# A nanobody interface with the chromosome partitioning protein ParA

The target is the chromosome partitioning protein ParA from Gammaproteobacteria, in a sequence that may cover only one domain. Its binding site is a mostly helical surface of charged, polar and hydrophobic residues, together with the loop that ends the chain. The binder is a nanobody of 123 residues. Every structure and binding outcome described here is computed rather than measured.

Target sequence: MSIQNIRLLLNQLQDEIRTTDLDPETRRMIEDLEAEVQSVHDIDSDDADRDMDGADTTQIAEQATLLETRFAAEHPTAERVMREIINTLARIGI

Starting nanobody: QVQLVETGGGLVQAGGSLRLSCVASGGSSIIYAVGWFRQAPGKERDFVAGITRNRGNTYYQDSVKGRFTISRDNAKNTVYLQMNSLKPEDTAVYYCKALAVDIDNLFDPYDVWGRGTLVTVSS

Modelled complex:
């Protein structure tokens, strides 16, 4: 299931930005991305039996794309995490 | 693959307004998130505004918030940047960038950049 991989990548993002002073709009973009991932289905039995709706994965990919571009010049590790989120979602179609 | 073309740039006096368009053409494609960026001479490319397709969330650089508005018209496959209360420091080449998918290649999303349009704001 791709959603568990996305959650792990979000944890990695938090580690990468833990000491970073981000502008308020970038923080809002991250919060919106996290909310989209949480809205998918926060269940303890999210093992491979049901993926997100296409609309939910599309919004996650869109928000990751905007964040990737915001990170590109100043936060290359966070940029790579965003790219990996996008690549993970591409494997199931966006 | 789709091409993006920015239109609407030009010369305007400070305090004026311009509306930029980012028009997708050249294939059957779906345009998802779009960002507007700008690059002044001798400076790095900087984020201006972004919009998602699915929920329509919008984001703005602090220096343009309240003056610029991003919007989209999915029927026309076009994203707009309405720029009001323009200042000389808004002078730059403006680019749009999109996340796109061709209808016959749904598992291969890609980024595409426009060619840019020059906005000059005179005092």
């Amino acid at each position: 299931m791709s959603i568990q991989n996305i959650r792990l990548l979000l944890n990695q993002l938090q580690d990468e930005i833990r000491t970073t002073d981000l502008d308020p709009e970038t923080r809002r973009m991250i919060e919106d991305l996290e909310a989209e991932v949480q809205s998918v289905h926060d269940i303890d039995s999210d093992d491979a039996d049901r993926d997100m709706d296409g609309a939910d994965t599309t919004q996650i990919a869109e928000q990751a794309t905007l964040l990737e571009t915001r990170f590109a010049a100043e936060h290359p590790t966070a940029e790579r995490v965003m790219r990996e989120i996008i690549n993970t979602l591409a494997r199931i179609g966006i | 693959q789709v091409q993006l073309v920015e239109t609407g740039g030009g010369l305007v006096q400070a305090g004026g307004s311009l509306r930029l368009s980012c028009v997708a053409s050249g294939g059957s494609s779906i345009i998802y998130a779009v960002g507007w960026f700008r690059q002044a001479p001798g400076k790095e490319r900087d984020f201006v505004a972004g919009i998602t397709r699915n929920r329509g969330n919008t984001y703005y650089q602090d220096s343009v918030k309240g003056r610029f508005t991003i919007s989209r018209d999915n029927a026309k496959n076009t994203v707009y940047l309405q720029m009001n209360s323009l200042k000389p420091e808004d002078t730059a080449v403006y680019y749009c960038k999109a996340l796109a998918v061709d209808i016959d290649n749904l598992f291969d999303p890609y980024d595409v950049w426009g060619r840019g349009t020059l906005v000059t704001v005179s005092s």

Residues are numbered sequentially along each chain, not by an antibody scheme. Mutations always belong to the nanobody, and target residues are identified as such. Each variant is built on the incumbent, the best design so far, and its mutations are carried forward only if it replaces that design.

## The binding loops and the helical face

Introducing Arg55 to Leu, Tyr59 to Gln and Leu99 to Arg is predicted to lower binding sharply. In the starting design, Arg55 forms a salt bridge with target Glu36, and Leu99 rests against target Glu62 and Ile94. Tyr59 lies across target Glu25, Arg28, Met29 and Leu66 while hydrogen bonding to target Asp32 and Gln63. The variant has no reliable pose, so the loss cannot be divided among its mutations.

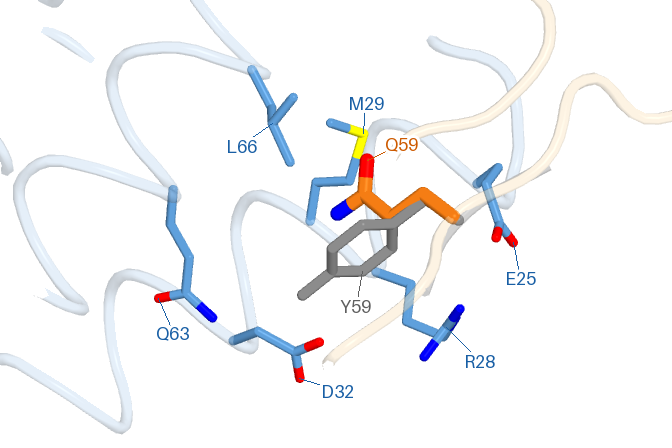
Tyr59 to Gln, overlaid on the earlier pose near target Met29, Asp32 and Gln63, with the old side chain gray, the new one orange and target residues blue. Only one of the repeated predictions is pictured each time, with dashes for its possible hydrogen bonds; the text counts only contacts that most of the models share.

With Ala33 to Ile and Asn57 to Ser, the predicted interaction is favoured, and this variant becomes the incumbent. Ser57 hydrogen bonds to target Gln59, whereas Asn57 bonded to target Asp32. Ile33 only grazes target Glu62, giving up the alanine's backbone bond and packing, but neighbouring Val34 now settles against target Glu62, Thr65 and Leu66. The gain may come from this reseating of CDR1, from the serine, or from both.

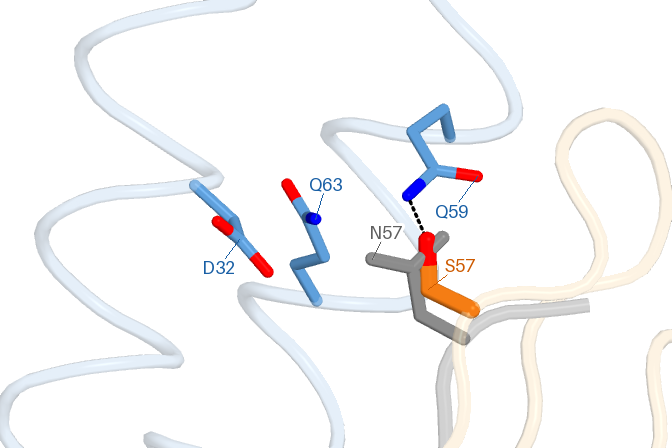
Asn57 to Ser, with target Asp32, Gln59 and Gln63.

Predicted affinity after Tyr32 to Ile, Lys97 to Gly and Phe107 to Ser is greatly reduced. In the incumbent, Tyr32 leans on target Thr58 and Glu62 and hydrogen bonds to the backbone of target Ile94. Lys97 pairs with target Glu68 and bonds to target Thr65 and Thr69, while Phe107 covers target Ala90 and Arg91. No convincing pose emerges, plausibly because the smaller replacements cannot supply these interactions.

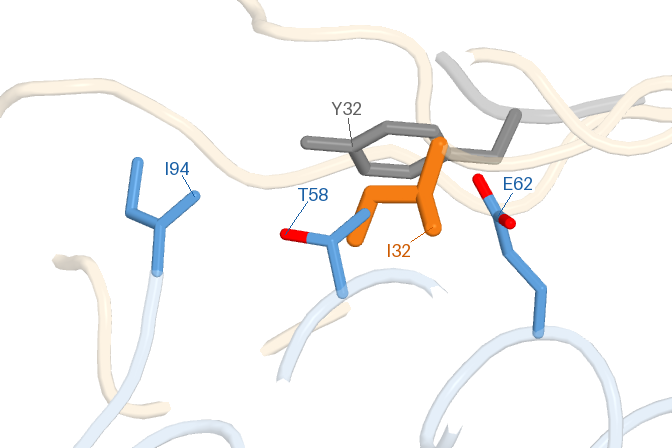
Tyr32 to Ile, with target Thr58, Glu62 and Ile94.

When Ile51 to Pro, Tyr59 to Trp and Leu106 to Ala are modelled, the complex is strongly destabilized, with no dependable pose. Ile51 and Leu106 hardly meet the target, unlike Tyr59. Tryptophan is still aromatic, but it is larger and lacks the hydroxyl suited to target Asp32 and Gln63. Proline could also distort the strand leading into CDR2.

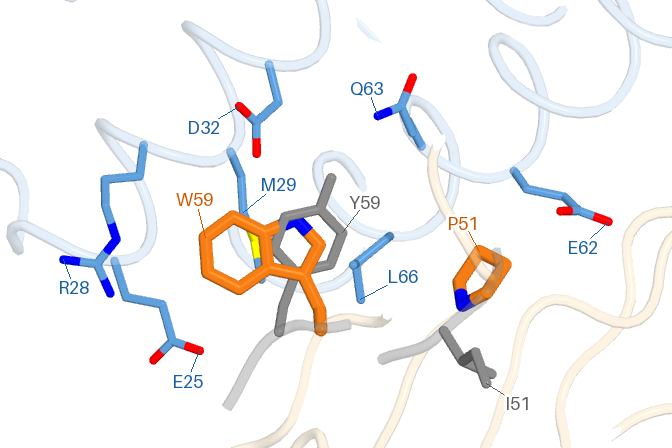
Tyr59 to Trp and Ile51 to Pro, with target Met29, Asp32, Gln63 and Leu66.

Introducing Val34 to Glu and Leu99 to Arg is expected to weaken binding greatly. The model finds no settled arrangement for the pair. Val34 sits against target Glu62, Thr65 and Leu66, and Leu99 against target Ala61 and Ile86. Both mutations put charge into largely nonpolar packing, and the glutamate may also be repelled by target Glu62.

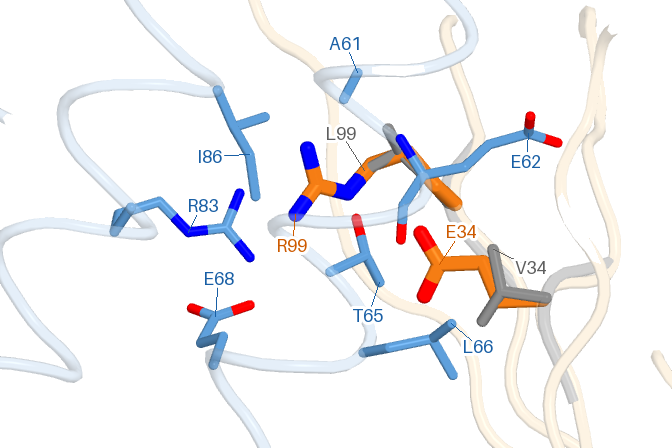
Val34 to Glu and Leu99 to Arg, overlaid on the earlier pose near target Ala61, Glu62, Leu66 and Ile86.

## CDR2 and the target's acidic residues

Under Asn54 to Val and Arg55 to Leu, the modelled interaction is disfavoured. Val54 trades the asparagine's hydrogen bond with target Asp56 for packing against target Ala55 and Thr58. Leu55 stays in contact with target Gln59 but cannot form the salt bridge to target Glu36. The nonpolar contacts apparently do not repay the polar ones lost.

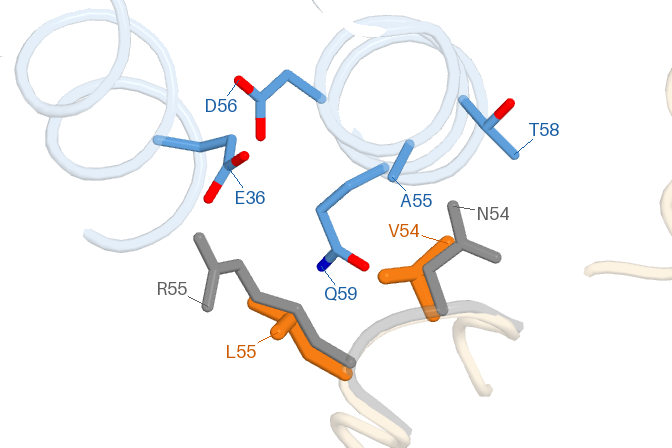
Asn54 to Val and Arg55 to Leu, with target Glu36, Asp56, Thr58 and Gln59.

Computed affinity after Ile33 to Arg and Tyr59 to Thr is much reduced, and the pose is unresolved. Threonine keeps a hydroxyl but is probably too short to reach target Asp32 and Gln63 or to cover target Met29 as tyrosine does. Arginine also brings bulk and charge to a position where isoleucine only brushes target Glu62.

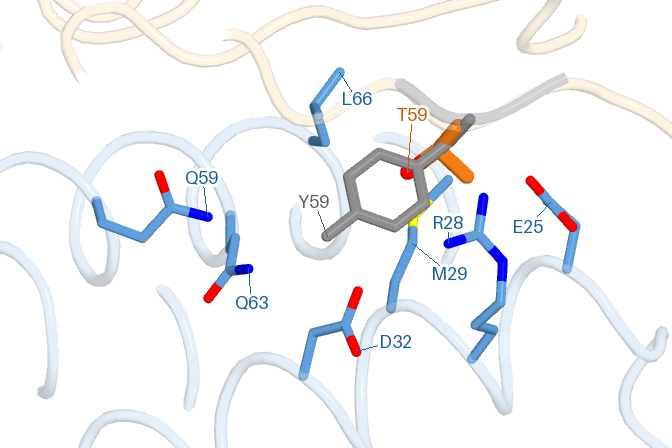
Tyr59 to Thr, overlaid on the earlier pose near target Met29, Asp32 and Gln63.

Modelling Gly50 to Asn, Asn54 to Phe and Leu106 to Val destabilizes the complex severely. Gly50 lies just within reach of target Leu66, where an added side chain might crowd the interface. Phenylalanine cannot reproduce the hydrogen bond from Asn54 to target Asp56, and Leu106 has little contact to lose. Without a trustworthy pose, the cause remains uncertain.

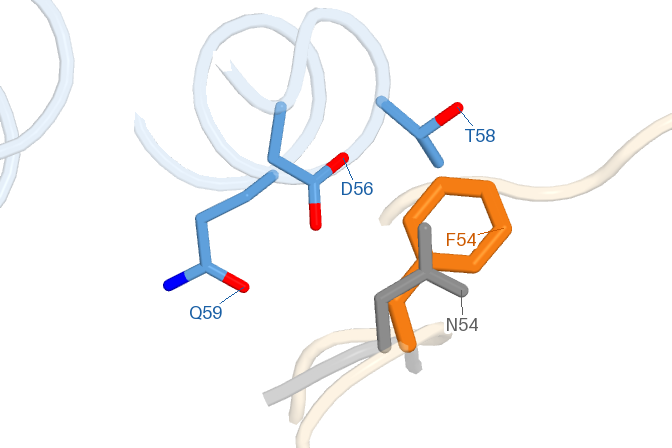
Asn54 to Phe, overlaid on the earlier pose near target Asp56, Thr58 and Gln59.

## CDR3 and the target's C-terminal region

Introducing Lys97 to Pro, Phe107 to Ala and Pro109 to Ser is predicted to lower binding. Pro97 touches target Thr69 but loses the lysine's hydrogen bonds and its salt bridge with target Glu68. Ala107 makes no lasting contact. Ser109 only skims the surface where proline packed against target Ile86 and Ala90 and made a backbone bond to target Arg83. Together, the changes appear to loosen the hold of CDR3.

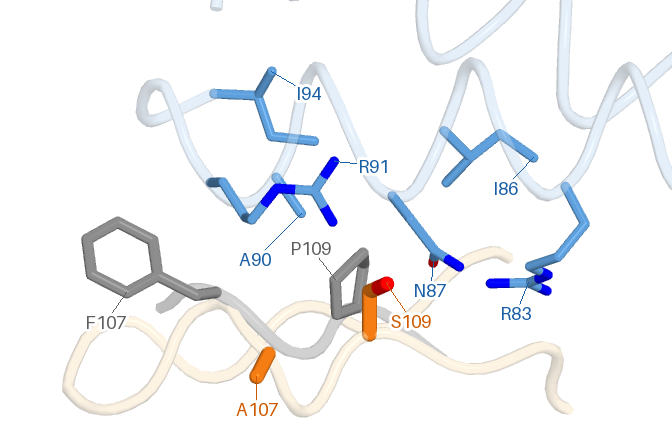
Pro109 to Ser and Phe107 to Ala, with target Arg83, Ile86, Ala90 and Arg91.

With Arg55 to Leu, Phe107 to Gly and Pro109 to Ile, the predicted interaction is strongly disfavoured. Ile109 keeps the packing against target Ile86 and Ala90 and extends it to target Ile94, though the bond to target Arg83 disappears. Gly107 scarcely reaches the target, Leu55 has no salt bridge, and Tyr32 loses its bond to target Ile94. The extra hydrophobic contact seems insufficient to offset these losses.

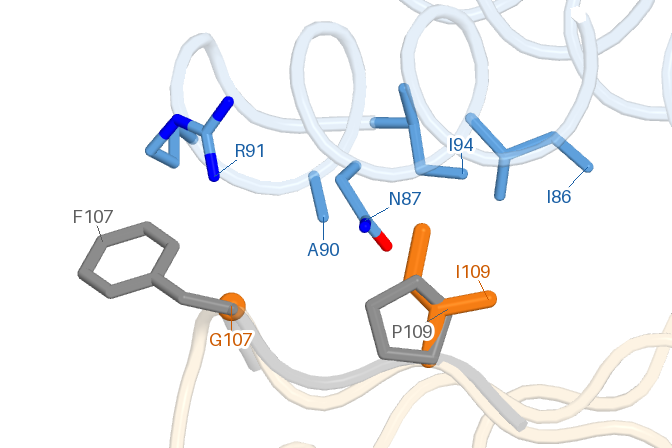
Pro109 to Ile and Phe107 to Gly, with target Ile86, Ala90, Arg91 and Ile94.

Expected affinity after Arg55 to Phe and Asp111 to Lys falls steeply. Asp111 pairs with target Arg83 but lies near the like charge of target Glu68. Lys111 relieves that repulsion and bridges to target Glu68, at the cost of the original pairing. Phe55, meanwhile, loses steady contact with the target altogether, so the charge reversal cannot be judged on its own.

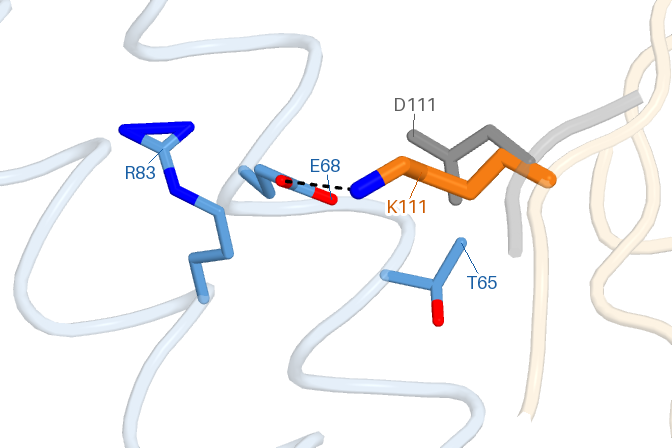
Asp111 to Lys, with target Thr65, Glu68 and Arg83.

## CDR1, CDR2 and the central helix

When Ile51 to Ala and Arg53 to Asn are modelled, the complex is destabilized. The mutated positions do not explain why: residue 51 remains marginal, and residue 53 keeps its backbone bond to target Glu62. Elsewhere the changes are mixed, with Tyr59 losing its bond to target Gln63 and Asn54 gaining one to target Glu62.

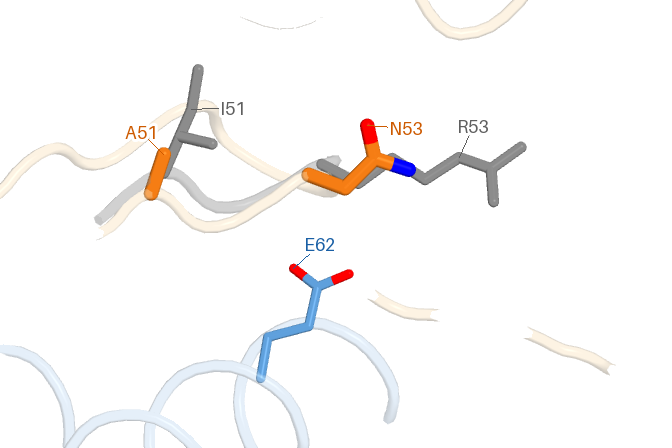
Arg53 to Asn and Ile51 to Ala, with target Glu62.

Introducing Arg55 to Lys and Phe107 to Trp is expected to lower binding. Lysine preserves the salt bridge with target Glu36 and adds a backbone bond to target Gln59. Trp107 stays against target Arg91 but no longer covers target Ala90, and Lys97 loses its backbone bond to target Thr65. The larger ring may fit poorly, although the pair does not isolate its effect.

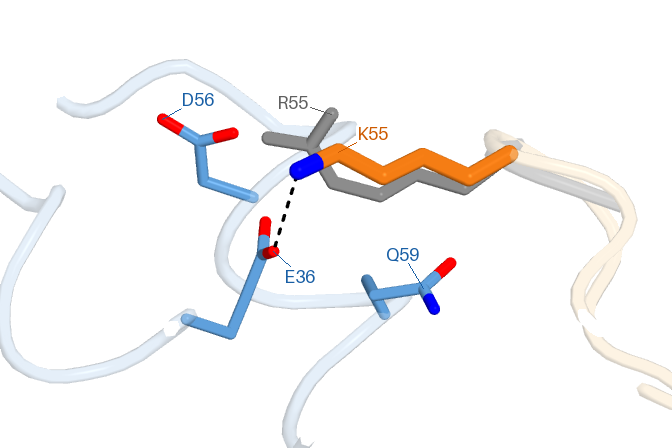
Arg55 to Lys, with target Glu36, Asp56 and Gln59.

Under Tyr32 to Ile and Ser57 to Glu, the modelled interaction is heavily disfavoured and no credible pose remains. Isoleucine lacks a hydroxyl to bond to the backbone of target Ile94. Glutamate replaces the small serine bonded to target Gln59 and may be repelled by nearby target Asp32.

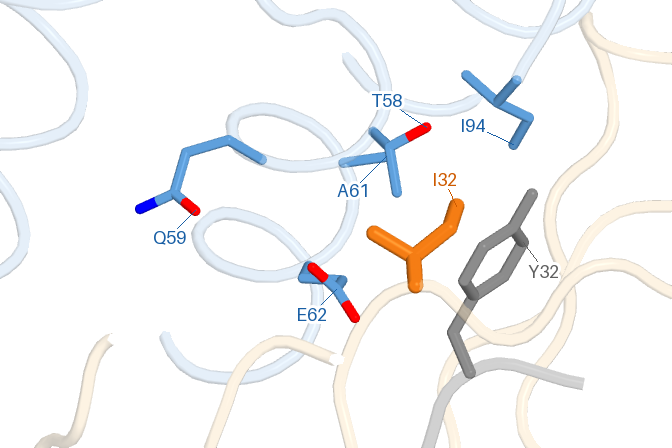
Tyr32 to Ile, overlaid on the earlier pose near target Thr58, Glu62 and Ile94.

Predicted affinity after Lys97 to Gln and Pro109 to His is sharply reduced. Gln97 still hydrogen bonds to target Thr69 but has no charge to pair with target Glu68. His109 keeps contact with target Ala90 while losing target Ile86 and Arg83. The disturbance seems to spread to CDR1, since Tyr32 loses its bond to target Ile94 and Val34 leaves target Thr65.

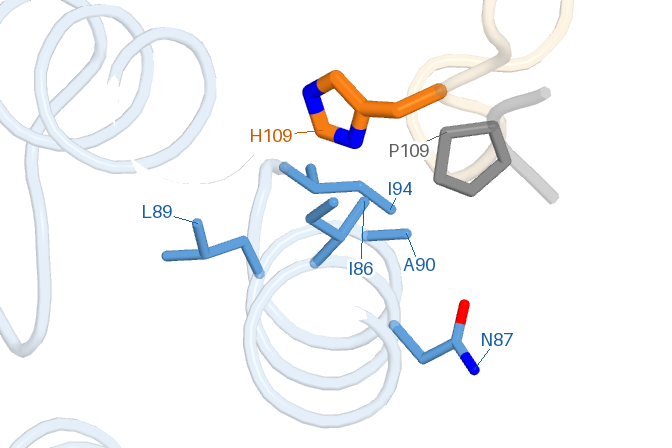
Pro109 to His, with target Ile86, Ala90 and Ile94.

Modelling Tyr32 to His, Gly50 to Leu and Ile51 to Pro leaves the complex greatly destabilized, with no reliable placement. Histidine is shorter than tyrosine and may not reach target Ile94. Positions 50 and 51 make only glancing contact with target Leu66, so any harm there may arise from crowding or an altered backbone.

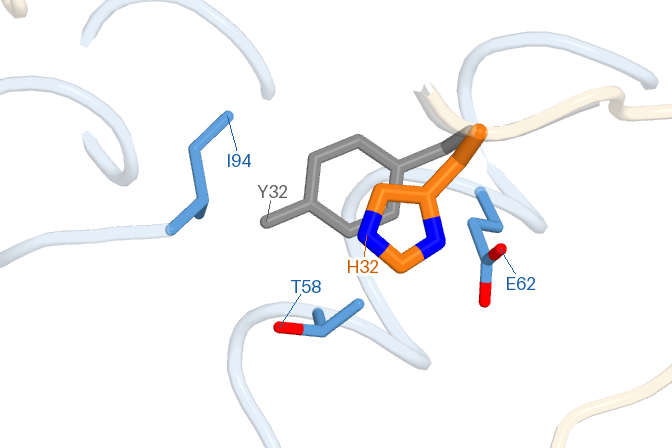
Tyr32 to His, overlaid on the earlier pose near target Thr58, Glu62 and Ile94.

Introducing Val34 to Ile and Arg55 to Leu is predicted to lower binding by a large margin. Ile34 meets target Glu62, Thr65 and Leu66 just as valine does, but Lys97 pulls away from target Thr65 and Phe37 from target Leu66. Leu55 again forfeits the bridge to target Glu36. That loss probably contributes, though the contacts do not fully explain the size of the drop.

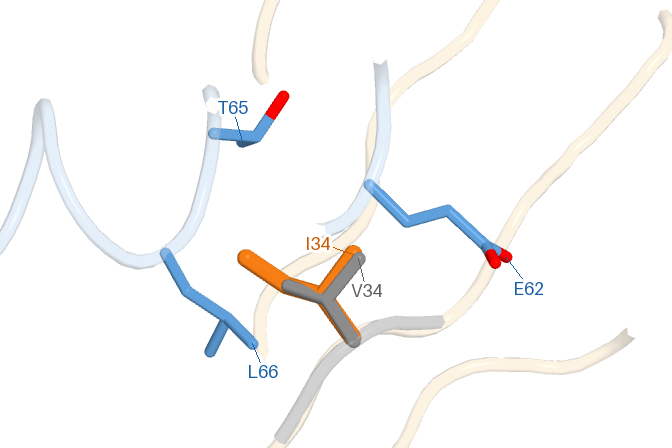
Val34 to Ile, with target Glu62, Thr65 and Leu66.

With Val34 to Asn and Ser57 to Arg, the computed interaction is strongly disfavoured. Asparagine brings a polar amide to the valine's place beside target Leu66, and arginine may be too long for the serine's position by target Gln59. No firm pose is available to test either explanation.

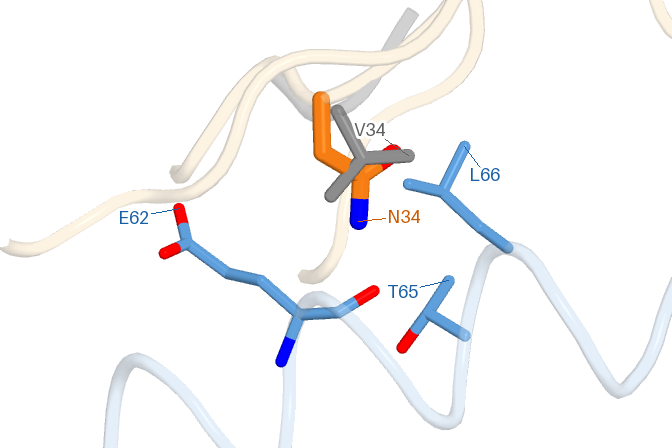
Val34 to Asn, overlaid on the earlier pose near target Glu62, Thr65 and Leu66.

Predicted affinity after Ile33 to Val, Arg55 to Lys and Leu106 to Lys is improved, and this variant becomes the incumbent. Val33 makes a backbone bond to target Glu62 and takes over the packing against target Glu62, Thr65 and Leu66 from Val34. Lys55 retains the bridge to target Glu36 and adds a backbone bond to target Gln59, while Lys106 only grazes target Gly93 and Ile94. Phe47 also regains contact with target Arg70. Better seating of CDR1 is a plausible cause, but no mutation is isolated, and Lys55 earlier accompanied a predicted loss.

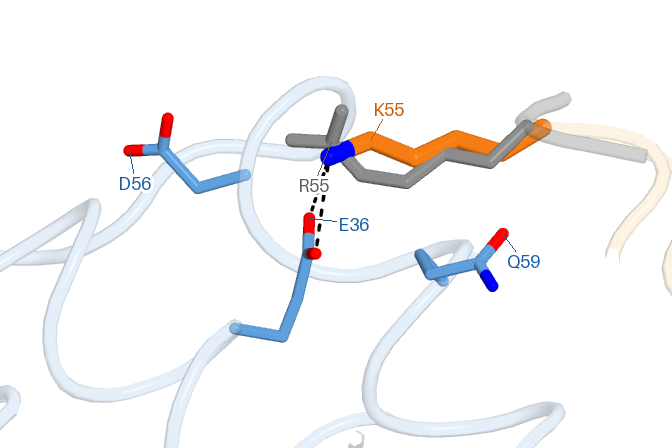
Arg55 to Lys, with target Glu36, Asp56 and Gln59.

## The interface as a whole

This last variant is the best design overall, with a confidently modelled interface and better predicted binding than the start. It differs from the starting nanobody by Ala33 to Val, Arg55 to Lys, Asn57 to Ser and Leu106 to Lys.

Final nanobody: QVQLVETGGGLVQAGGSLRLSCVASGGSSIIYVVGWFRQAPGKERDFVAGITRNKGSTYYQDSVKGRFTISRDNAKNTVYLQMNSLKPEDTAVYYCKALAVDIDNKFDPYDVWGRGTLVTVSS

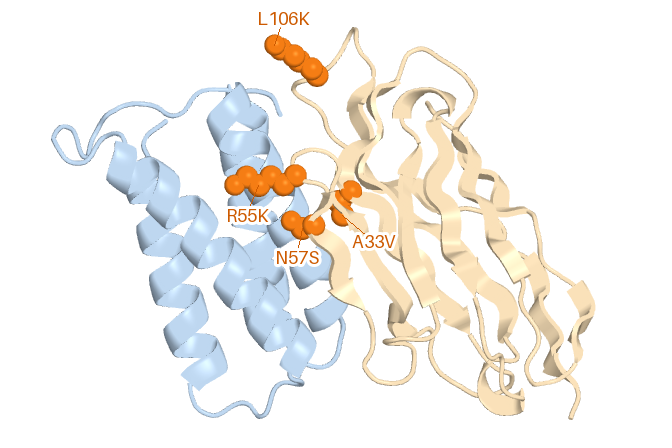
The whole final complex, with the target pale blue, the nanobody pale orange and side chains that differ from the start as orange spheres.

Because every variant combines mutations, the preferences at single positions are inferred. Along the helices, the predictions favour nanobody Tyr59 spanning target Met29, Asp32 and Gln63, and a positive side chain at position 55 facing target Glu36. They also favour compact polar residues at 54 and 57 beside target Gln59, small hydrophobic residues at 33 and 34 near target Thr65 and Leu66, and Lys97 by target Thr69.

Toward the target's C terminus, the preferred designs keep nanobody Tyr32 bonded to target Ile94. Leu99, Phe107 and Pro109 provide nonpolar cover over the stretch from target Ala90 to Ile94, and Asp111 pairs with target Arg83.

The predictions argue against replacing either of these tyrosines, removing the charge at 55 or 97, or changing Phe107 and Pro109. They likewise discourage polar or charged side chains at 34 and 99, long charged ones at 33 and 57, added bulk at 50 and proline at 51.